# Designing a minibinder for a CENP-V/GFA domain-containing protein

The target is a CENP-V/GFA domain-containing protein from leotiomyceta.

Target sequence: MATKAGGCLCGGVRYETWGEPIDKSVCHCPWCKKLSGAVYASQIVVHKDNYRVTKGTPKYFSFEHQGGRYGNWFCETCGSTVGRDASPFPDVRVIKLGTLDNLEDINWAKPQREIYTDARVSWVPSFDYCAQVPQLTTEVGLEREGTKA

Starting binder: GAKEIEKLKKSNDPDKEDKLYNLLNILALMAFYATKYAKLGFPSKDPKEELKLFKKIYKESEKIYKEKKLSKKVKKALDELKKEIKKYEAELNQ

Folding the sequences together gives this model.
């Protein structure tokens, strides 16, 4: 598969990805909503060895939840998320589709499943081409270290 | 995973059901990704041990569900985890 390029809004952080993703999905969980500033997130999940930062050094933010660490690499200049990881899934990198450069790469990444659909915002219809995976988090908003949702 | 289940077995925490529910959802996703990686030629370091761990956590979680008479949402999460474990086992056995 051809290499796909992406990066942050300002161009200061760039990455490349390649190979077959293990997941192409829409996530409705509250964490994805907060991190994206959108009512859901669109993403692909690739093996960590199929992703590399090619320019700049993203900043890292993480939080803990039930023994897991959930992280977000982002451009400190413009705020764009250029990758995510999580300790329960040590071999993955999550790429937010809106950071891919080319529309054809975004179109290629058409989601195949929606996850956390019990948290779907009421006025957003389901995507009929996606498998529906009902998962409802009982947490409202994200907790930082020392607090609980 | 397994450490968090052991904590829940010993806890009288009033949000124990929600914590178990969230943990089961994450474990089902872990099993889903394990299956996908095995199909793509990126198997875990020790897939049989990983499968054993998924099964152990399922069994202990099912016991908690029954003993504490937890809600239907936990039952749905258990069923989903069981389904993903079966898929992973089938992938490893072919």
């Amino acid at each position: 598969m051809a290499t796909k390029a992406g990066g942050c809004l300002c161009g200061g952080v760039r990455y490349e990805t390649w190979g077959e993703p293990i997941d192409k999905s829409v996530c409705h969980c509250p964490w994805c909503k907060k991190l994206s500033g959108a009512v859901y997130a669109s993403q692909i999940v690739v093996h960590k060895d199929n992703y590399r930062v090619t320019k700049g050094t993203p900043k890292y933010f993480s939080f803990e939840h039930q023994g897991g660490r959930y992280g977000n690499w982002f451009c400190e200049t413009c705020g764009s998320t250029v990758g995510r990881d999580a300790s329960p899934f040590p071999d993955v990198r999550v790429i937010k589709l809106g950071t891919l450069d080319n529309l054809e790469d975004i179109n290629w990444a058409k989601p195949q499943r929606e996850i956390y659909t019990d948290a779907r915002v009421s006025w957003v219809p389901s995507f009929d081409y996606c498998a529906q995976v009902p998962q409802l988090t009982t947490e409202v908003g994200l907790e930082r270290e020392g607090t609980k949702a | 995973g397994a450490k968090e289940i052991e904590k829940l077995k010993k806890s009288n925490d009033p949000d124990k059901e929600d914590k178990l529910y969230n943990l089961l959802n994450i474990l089902a996703l872990m099993a889903f990704y394990a299956t996908k990686y095995a199909k793509l030629g990126f198997p875990s370091k020790d897939p049989k041990e990983e499968l054993k761990l998924f099964k152990k956590i399922y069994k202990e979680s099912e016991k908690i569900y029954k003993e504490k008479k937890l809600s239907k949402k936990v039952k749905k999460a258990l069923d989903e985890l069981k389904k993903e474990i079966k898929k992973y086992e089938a992938e490893l056995n072919q």

All structures and binding outcomes here are computed, not measured.

## Where helix 2 meets the target

Binder Leu29 rests on target Phe89, and binder Phe42 on target His47. If we introduce L29M and F42K, does predicted binding go down? No, it goes up, and this variant becomes the baseline, the design that the next step builds on.

Both positions keep their partners. Binder Asn22 gains hydrogen bonds to target His65 and Gln66, and binder Ile26 reaches target Phe89, though some contact with target Ile22 and Asp23 is lost. Neither substitution can be credited alone.

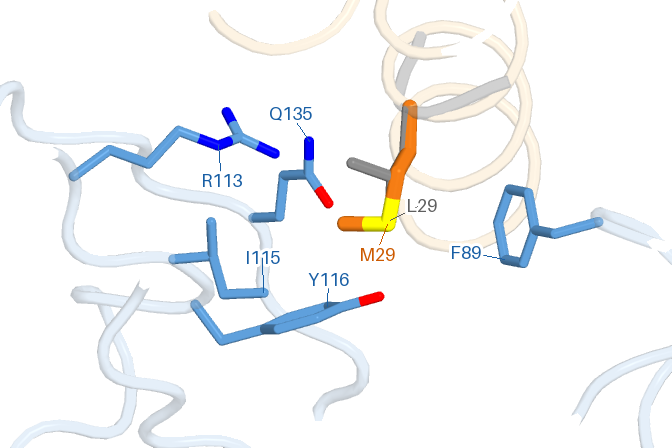
L29M near target Phe89 and Tyr116, with the old side chain gray, the new one orange and target residues blue. Dashes in these pictures mark polar contacts in a single prediction; the text counts only contacts that most of the models share.

Binder Asn22 now hydrogen-bonds to target His65 and Gln66. Does N22D outperform the baseline? Yes, in the model it does, and it carries forward. Aspartate keeps those bonds, while binder Leu8 meets target Gly67 and Pro88. A carboxylate may accept hydrogen bonds better in this setting, although the shifts elsewhere could matter as much.

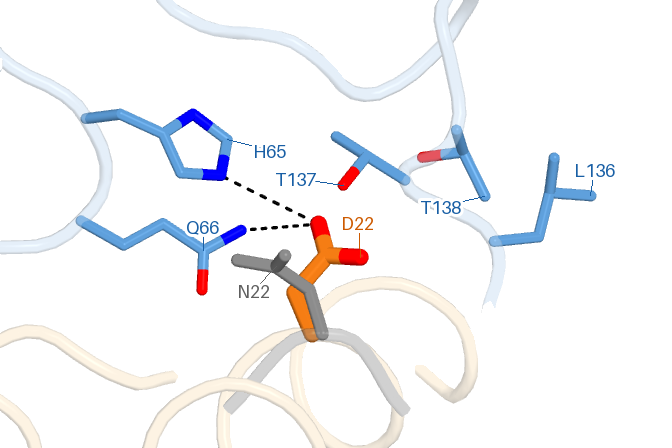
N22D beside target His65 and Gln66.

Binder Tyr37 lies against target Ile22, His47 and Val92. Would Y37L make the binder better? Probably, yes: predicted binding improves, so it joins the baseline. Leucine touches the same residues, and binder Leu40 regains contact with target Ile22. A smaller nonpolar side chain may fit this largely hydrophobic patch more comfortably.

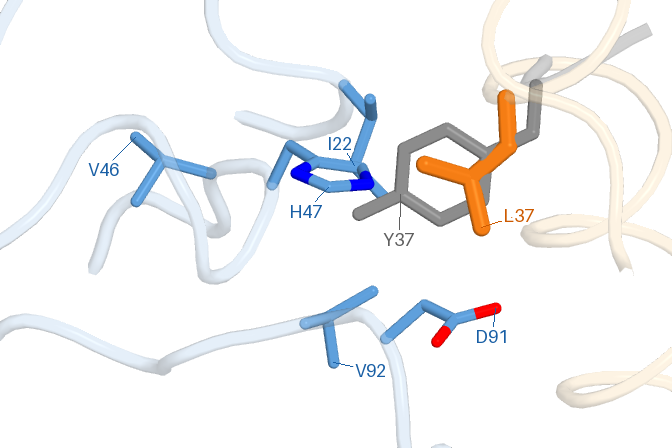
Y37L among target Ile22, His47 and Val92.

## The target loops around Gln135 and Phe89

Binder Tyr21 only grazes target Asp118, Pro134 and Gln135, while binder Asn25 leans on that same Gln135. Would you keep Y21W with N25S, or drop the pair? Either way, predicted binding hardly shifts, so the baseline stands. Tryptophan settles against target Asp118 and Leu136, and serine adds hydrogen bonds to target Gln135 and Leu136, but the extra contacts bring no clear benefit.

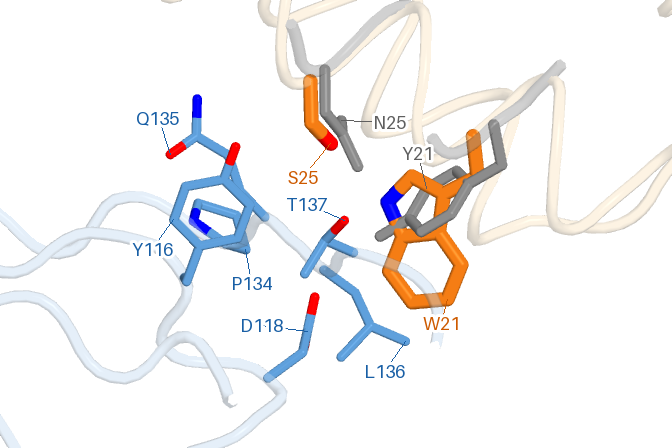
Y21W and N25S near target Asp118, Gln135 and Leu136.

Binder Leu23 brushes target Gln66, and binder Met30 covers target Pro88 and Phe89. Should L23I with M30W count as a gain-of-binding variant? No, it is predicted to lose binding and is discarded.

Isoleucine sits against target Gln66 and tryptophan keeps methionine's partners, but the backbone of binder Lys19 loses its hydrogen bond to that glutamine. The bulky indole may fit poorly, or the β-branched isoleucine may strain the helix; this step cannot separate the two.

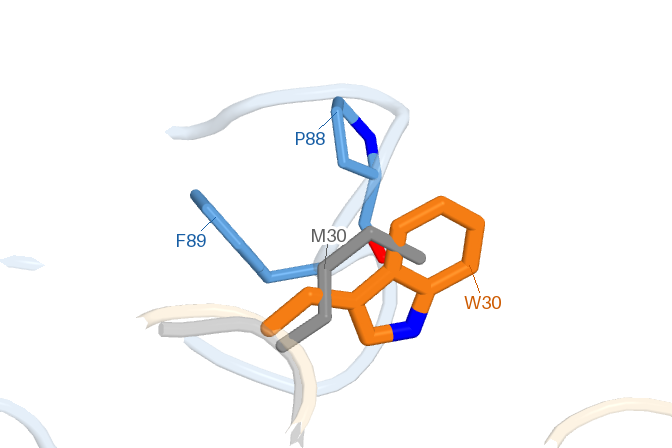
M30W beside target Pro88 and Phe89.

Binder Asn25 still contacts target Gln135. With N25S alone, would the binder lose its grip? No, its modelled grip stays about the same, and asparagine remains. Serine keeps the contact, suggesting that a short side chain is enough here.

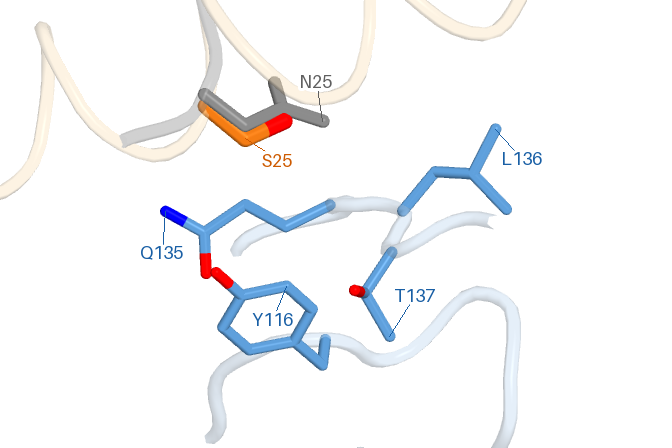
N25S near target Gln135 and Leu136.

## Binder helix 4

Binder Tyr88 has no lasting contact with the target. If we introduce Y88F, does predicted binding fall? No, it holds steady, and the baseline is unchanged. Phenylalanine finds no partner either, so the missing hydroxyl probably matters little to the interface.

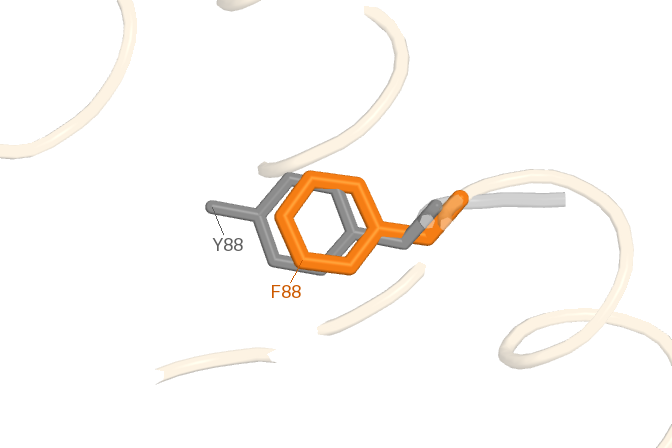
Y88F, with no target residue close enough to show.

Binder Lys76 also lacks a regular target partner. Does K76Y outperform the baseline? No, they are predicted to perform alike, so lysine stays. Tyrosine reaches target Pro134, but that contact may be too peripheral to help.

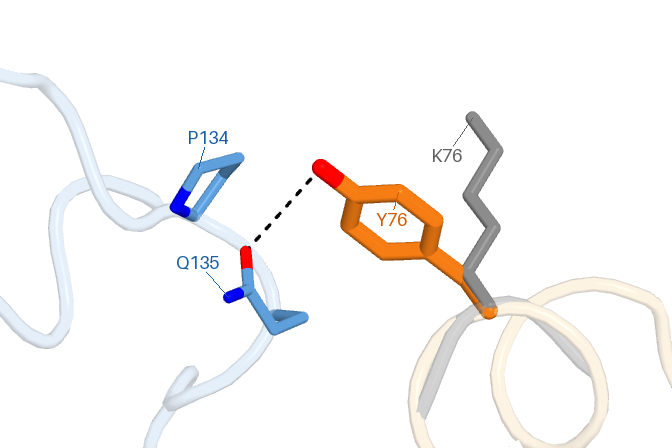
K76Y near target Pro134 and Gln135.

## Between target Gln66 and the C-terminal loop

Binder Asp18 forms a salt bridge with target Arg144. Would D18Y make the binder better? Probably not; predicted binding looks unchanged, and aspartate stays. Tyrosine lies along target Thr137 and Thr138 and hydrogen-bonds to the latter's backbone, perhaps just compensating for the lost bridge.

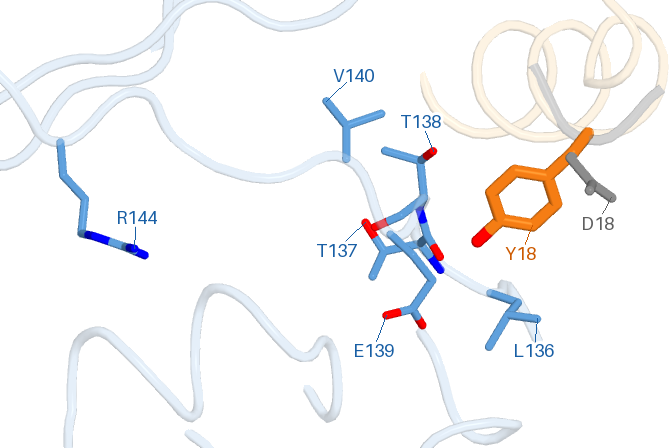
D18Y near target Thr137, Thr138 and Arg144.

Binder Asp22 hydrogen-bonds to target His65 and Gln66. Would you keep the reversal D22N, or drop it? Either way, computed binding is much the same, and the baseline keeps aspartate. Asparagine holds both partners and adds a bond to target Thr137. The earlier advantage of aspartate therefore seems to depend on context, rather than on charge alone.

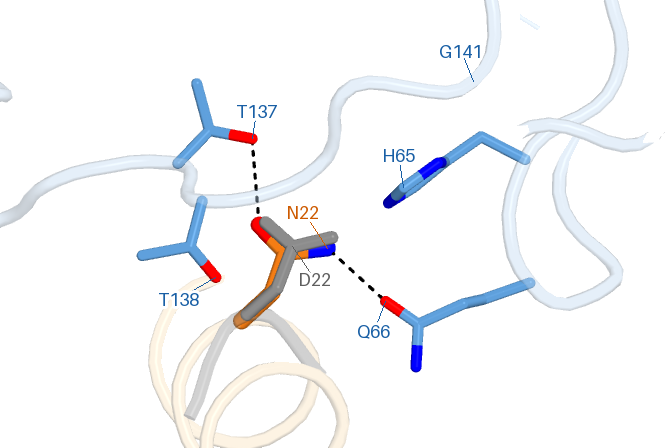
D22N near target His65, Gln66 and Thr137.

Binder Asp22 still holds target His65 and Gln66, whereas binder loop residues Pro14 and Leu70 make no persistent target contact. Should P14L, D22E and L70F together count as a gain-of-binding variant? Yes, predicted binding rises, and all three enter the baseline.

Glutamate keeps the hydrogen bonds and lies against target Gln66 and Thr138, while neither new loop residue engages the target. The binder shifts position, bringing its Lys7 to target Gly67 and its Leu8 to target Gly67 and Pro88. Glutamate's longer reach may help, but the loop substitutions could also act indirectly.

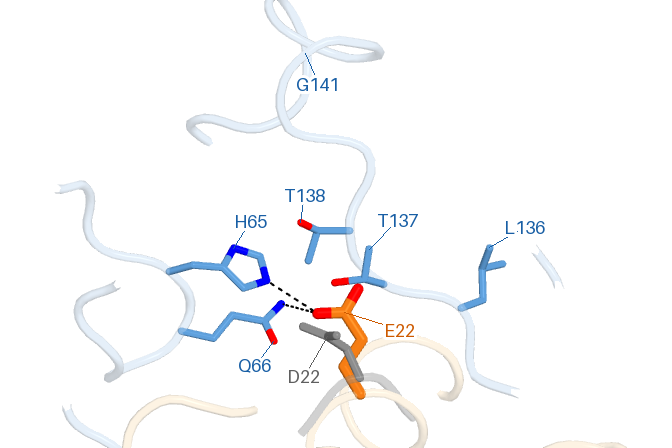
D22E among target His65, Gln66 and Thr138.

Binder Asn25 continues to lean on target Gln135. Would N25Q loosen the binder's grip? No, the expected grip is about the same, and the substitution is left out. Glutamine adds a hydrogen bond to the backbone of target Leu136, which may merely replace one with water.

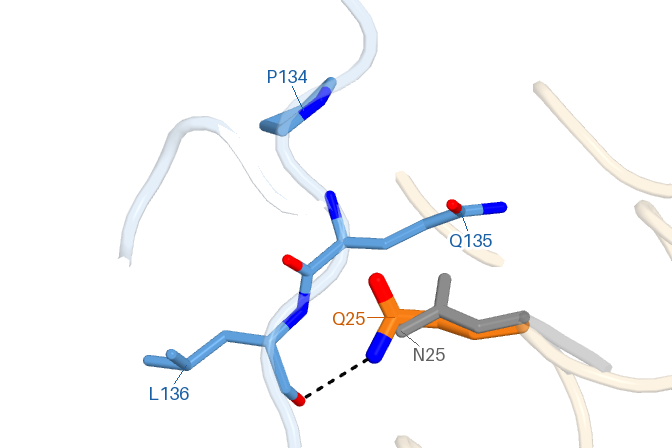
N25Q beside target Pro134, Gln135 and Leu136.

## Along helix 2 and its adjoining loop

Binder Glu22 bonds to target His65 and Gln66, and binder Phe32 contacts target Asp23 and Arg113. If we introduce E22D and F32W, does predicted binding drop? No, it holds steady, and neither is adopted.

Aspartate loses the bond to target His65 and sits near the like charge of target Glu139, while tryptophan keeps phenylalanine's partners. The substitutions could offset each other, but glutamate does not appear essential.

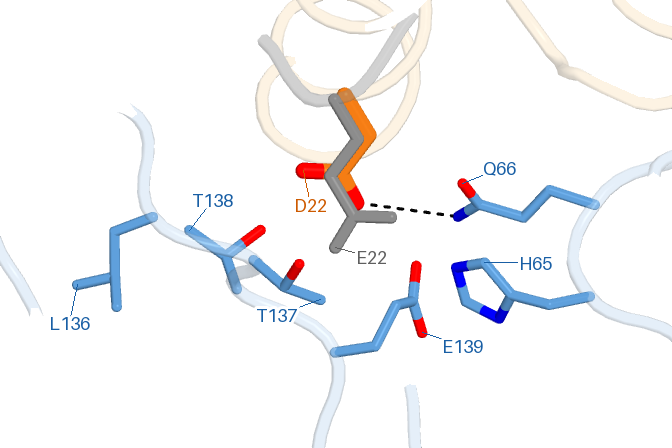
E22D near target His65, Gln66 and Glu139.

Binder Phe32 spans target Asp23 and Arg113, and binder Lys42 touches target His47. Does F32M with K42Q outperform the baseline? No, they perform alike in the model, so the baseline stands. Methionine retains only target Arg113, while glutamine keeps target His47 and hydrogen-bonds to target Asn50. Some hydrophobic contacts disappear elsewhere, so gains and losses may cancel.

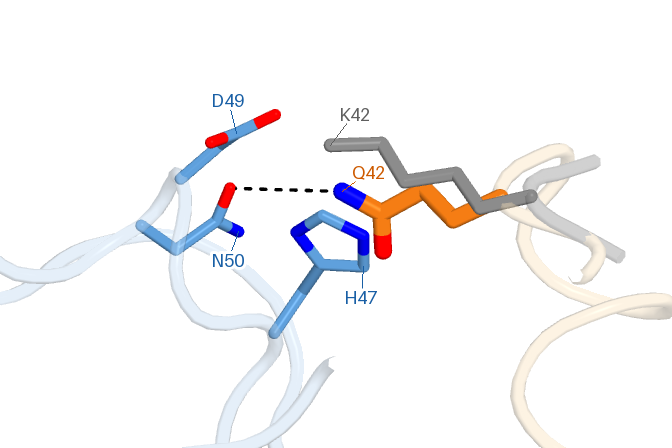
K42Q beside target His47, Asp49 and Asn50.

Binder Tyr21 now rests on target Leu136 and hydrogen-bonds to its backbone, while binder Ile26 meets target Pro88 and Phe89. Would Y21F with I26L improve the binder? Probably not; computed binding looks unchanged, and the pair is set aside. Both new residues preserve the packing, suggesting that the lost hydroxyl bond is dispensable.

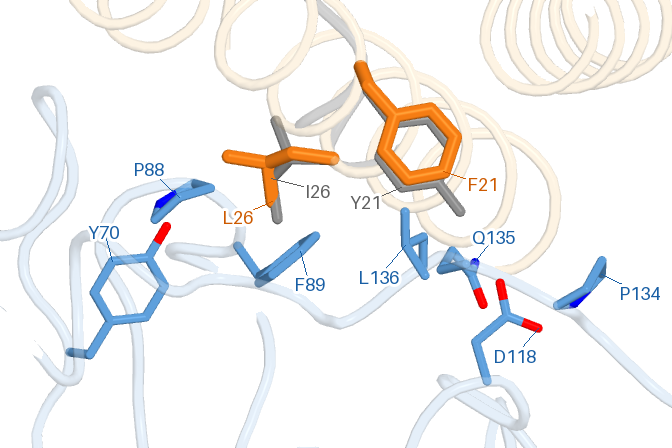
I26L and Y21F near target Pro88, Phe89 and Leu136.

In this baseline too, binder Asn25 touches target Gln135. Would you keep N25S now, or drop it? Either way, predicted binding barely moves, so asparagine stays. Serine preserves the contact, and binder Tyr21 gains a hydrogen bond to the backbone of target Pro134. Binder position 25 seems to accept polar side chains of several lengths.

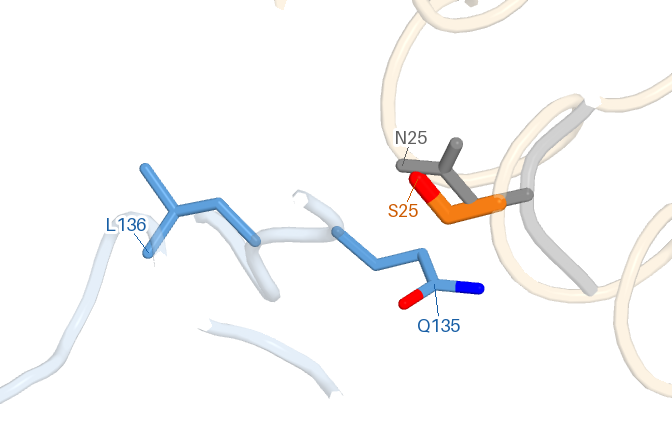
N25S beside target Gln135 and Leu136.

## The target's Asp23 strand and Gln66 loop

Binder Lys7 touches target Gly67. Binder Tyr33 nestles among target Ile22, Asp23, Val45 and Phe89, hydrogen-bonding to the aspartate. Is K7L with Y33F a gain-of-binding variant? No, it is predicted to be neutral and is not retained. Both positions keep their packing although the hydrogen bond goes, so the ring probably matters more than its hydroxyl.

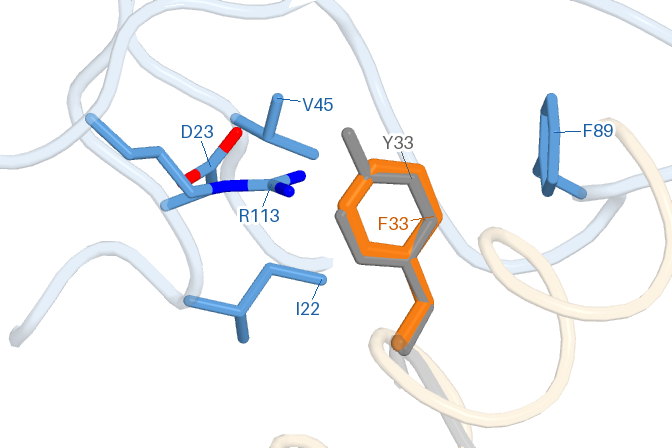
Y33F among target Ile22, Asp23, Val45 and Phe89.

Binder Ser11 sits against target Gln66. Would S11A weaken the binder's grip? No, the modelled grip stays about the same, and serine remains. Alanine makes the same contact, which apparently needs no hydroxyl.

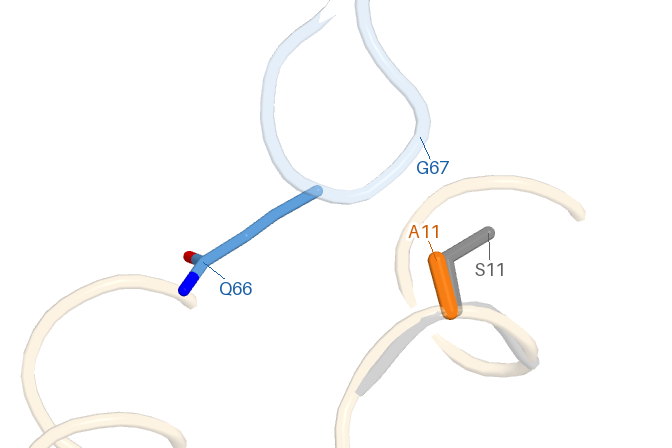
S11A beside target Gln66 and Gly67.

## The whole interface

The best design carries P14L, N22E, L29M, Y37L, F42K and L70F. It is predicted to bind far better than the starting design, and its interface is modelled with confidence.

Final binder: GAKEIEKLKKSNDLDKEDKLYELLNILAMMAFYATKLAKLGKPSKDPKEELKLFKKIYKESEKIYKEKKFSKKVKKALDELKKEIKKYEAELNQ

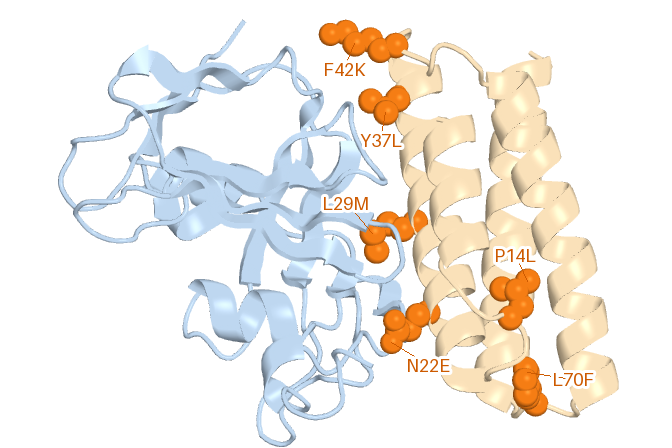
The final complex, with the target pale blue, the binder pale orange and side chains that differ from the start as orange spheres.

The predictions favor a hydrophobic face on binder helix 2. Binder Ile26, Met29 and Met30 gather around target Phe89, an aromatic ring at binder position 33 bridges to target Ile22 and Val45, and binder Leu37 covers target Ile22, His47 and Val92. Leucine is preferred to tyrosine there, a gain seen in isolation.

They also favor a hydrogen-bonding side chain at binder position 22, facing target His65 and Gln66. Glutamate serves in the best design, though the evidence for a particular length or charge is mixed. Nearby, binder helix 1 rests against target Gln66, Gly67 and Pro88.

Other binder positions look more permissive: an aromatic residue at 21, a polar one at 25, a sizeable nonpolar one at 32, and lysine or glutamine at 42. The combination to avoid is isoleucine at 23 with tryptophan at 30. Extra contacts along the target's Pro134 to Thr138 stretch are not worth pursuing for their own sake, since they repeatedly leave predicted binding unchanged.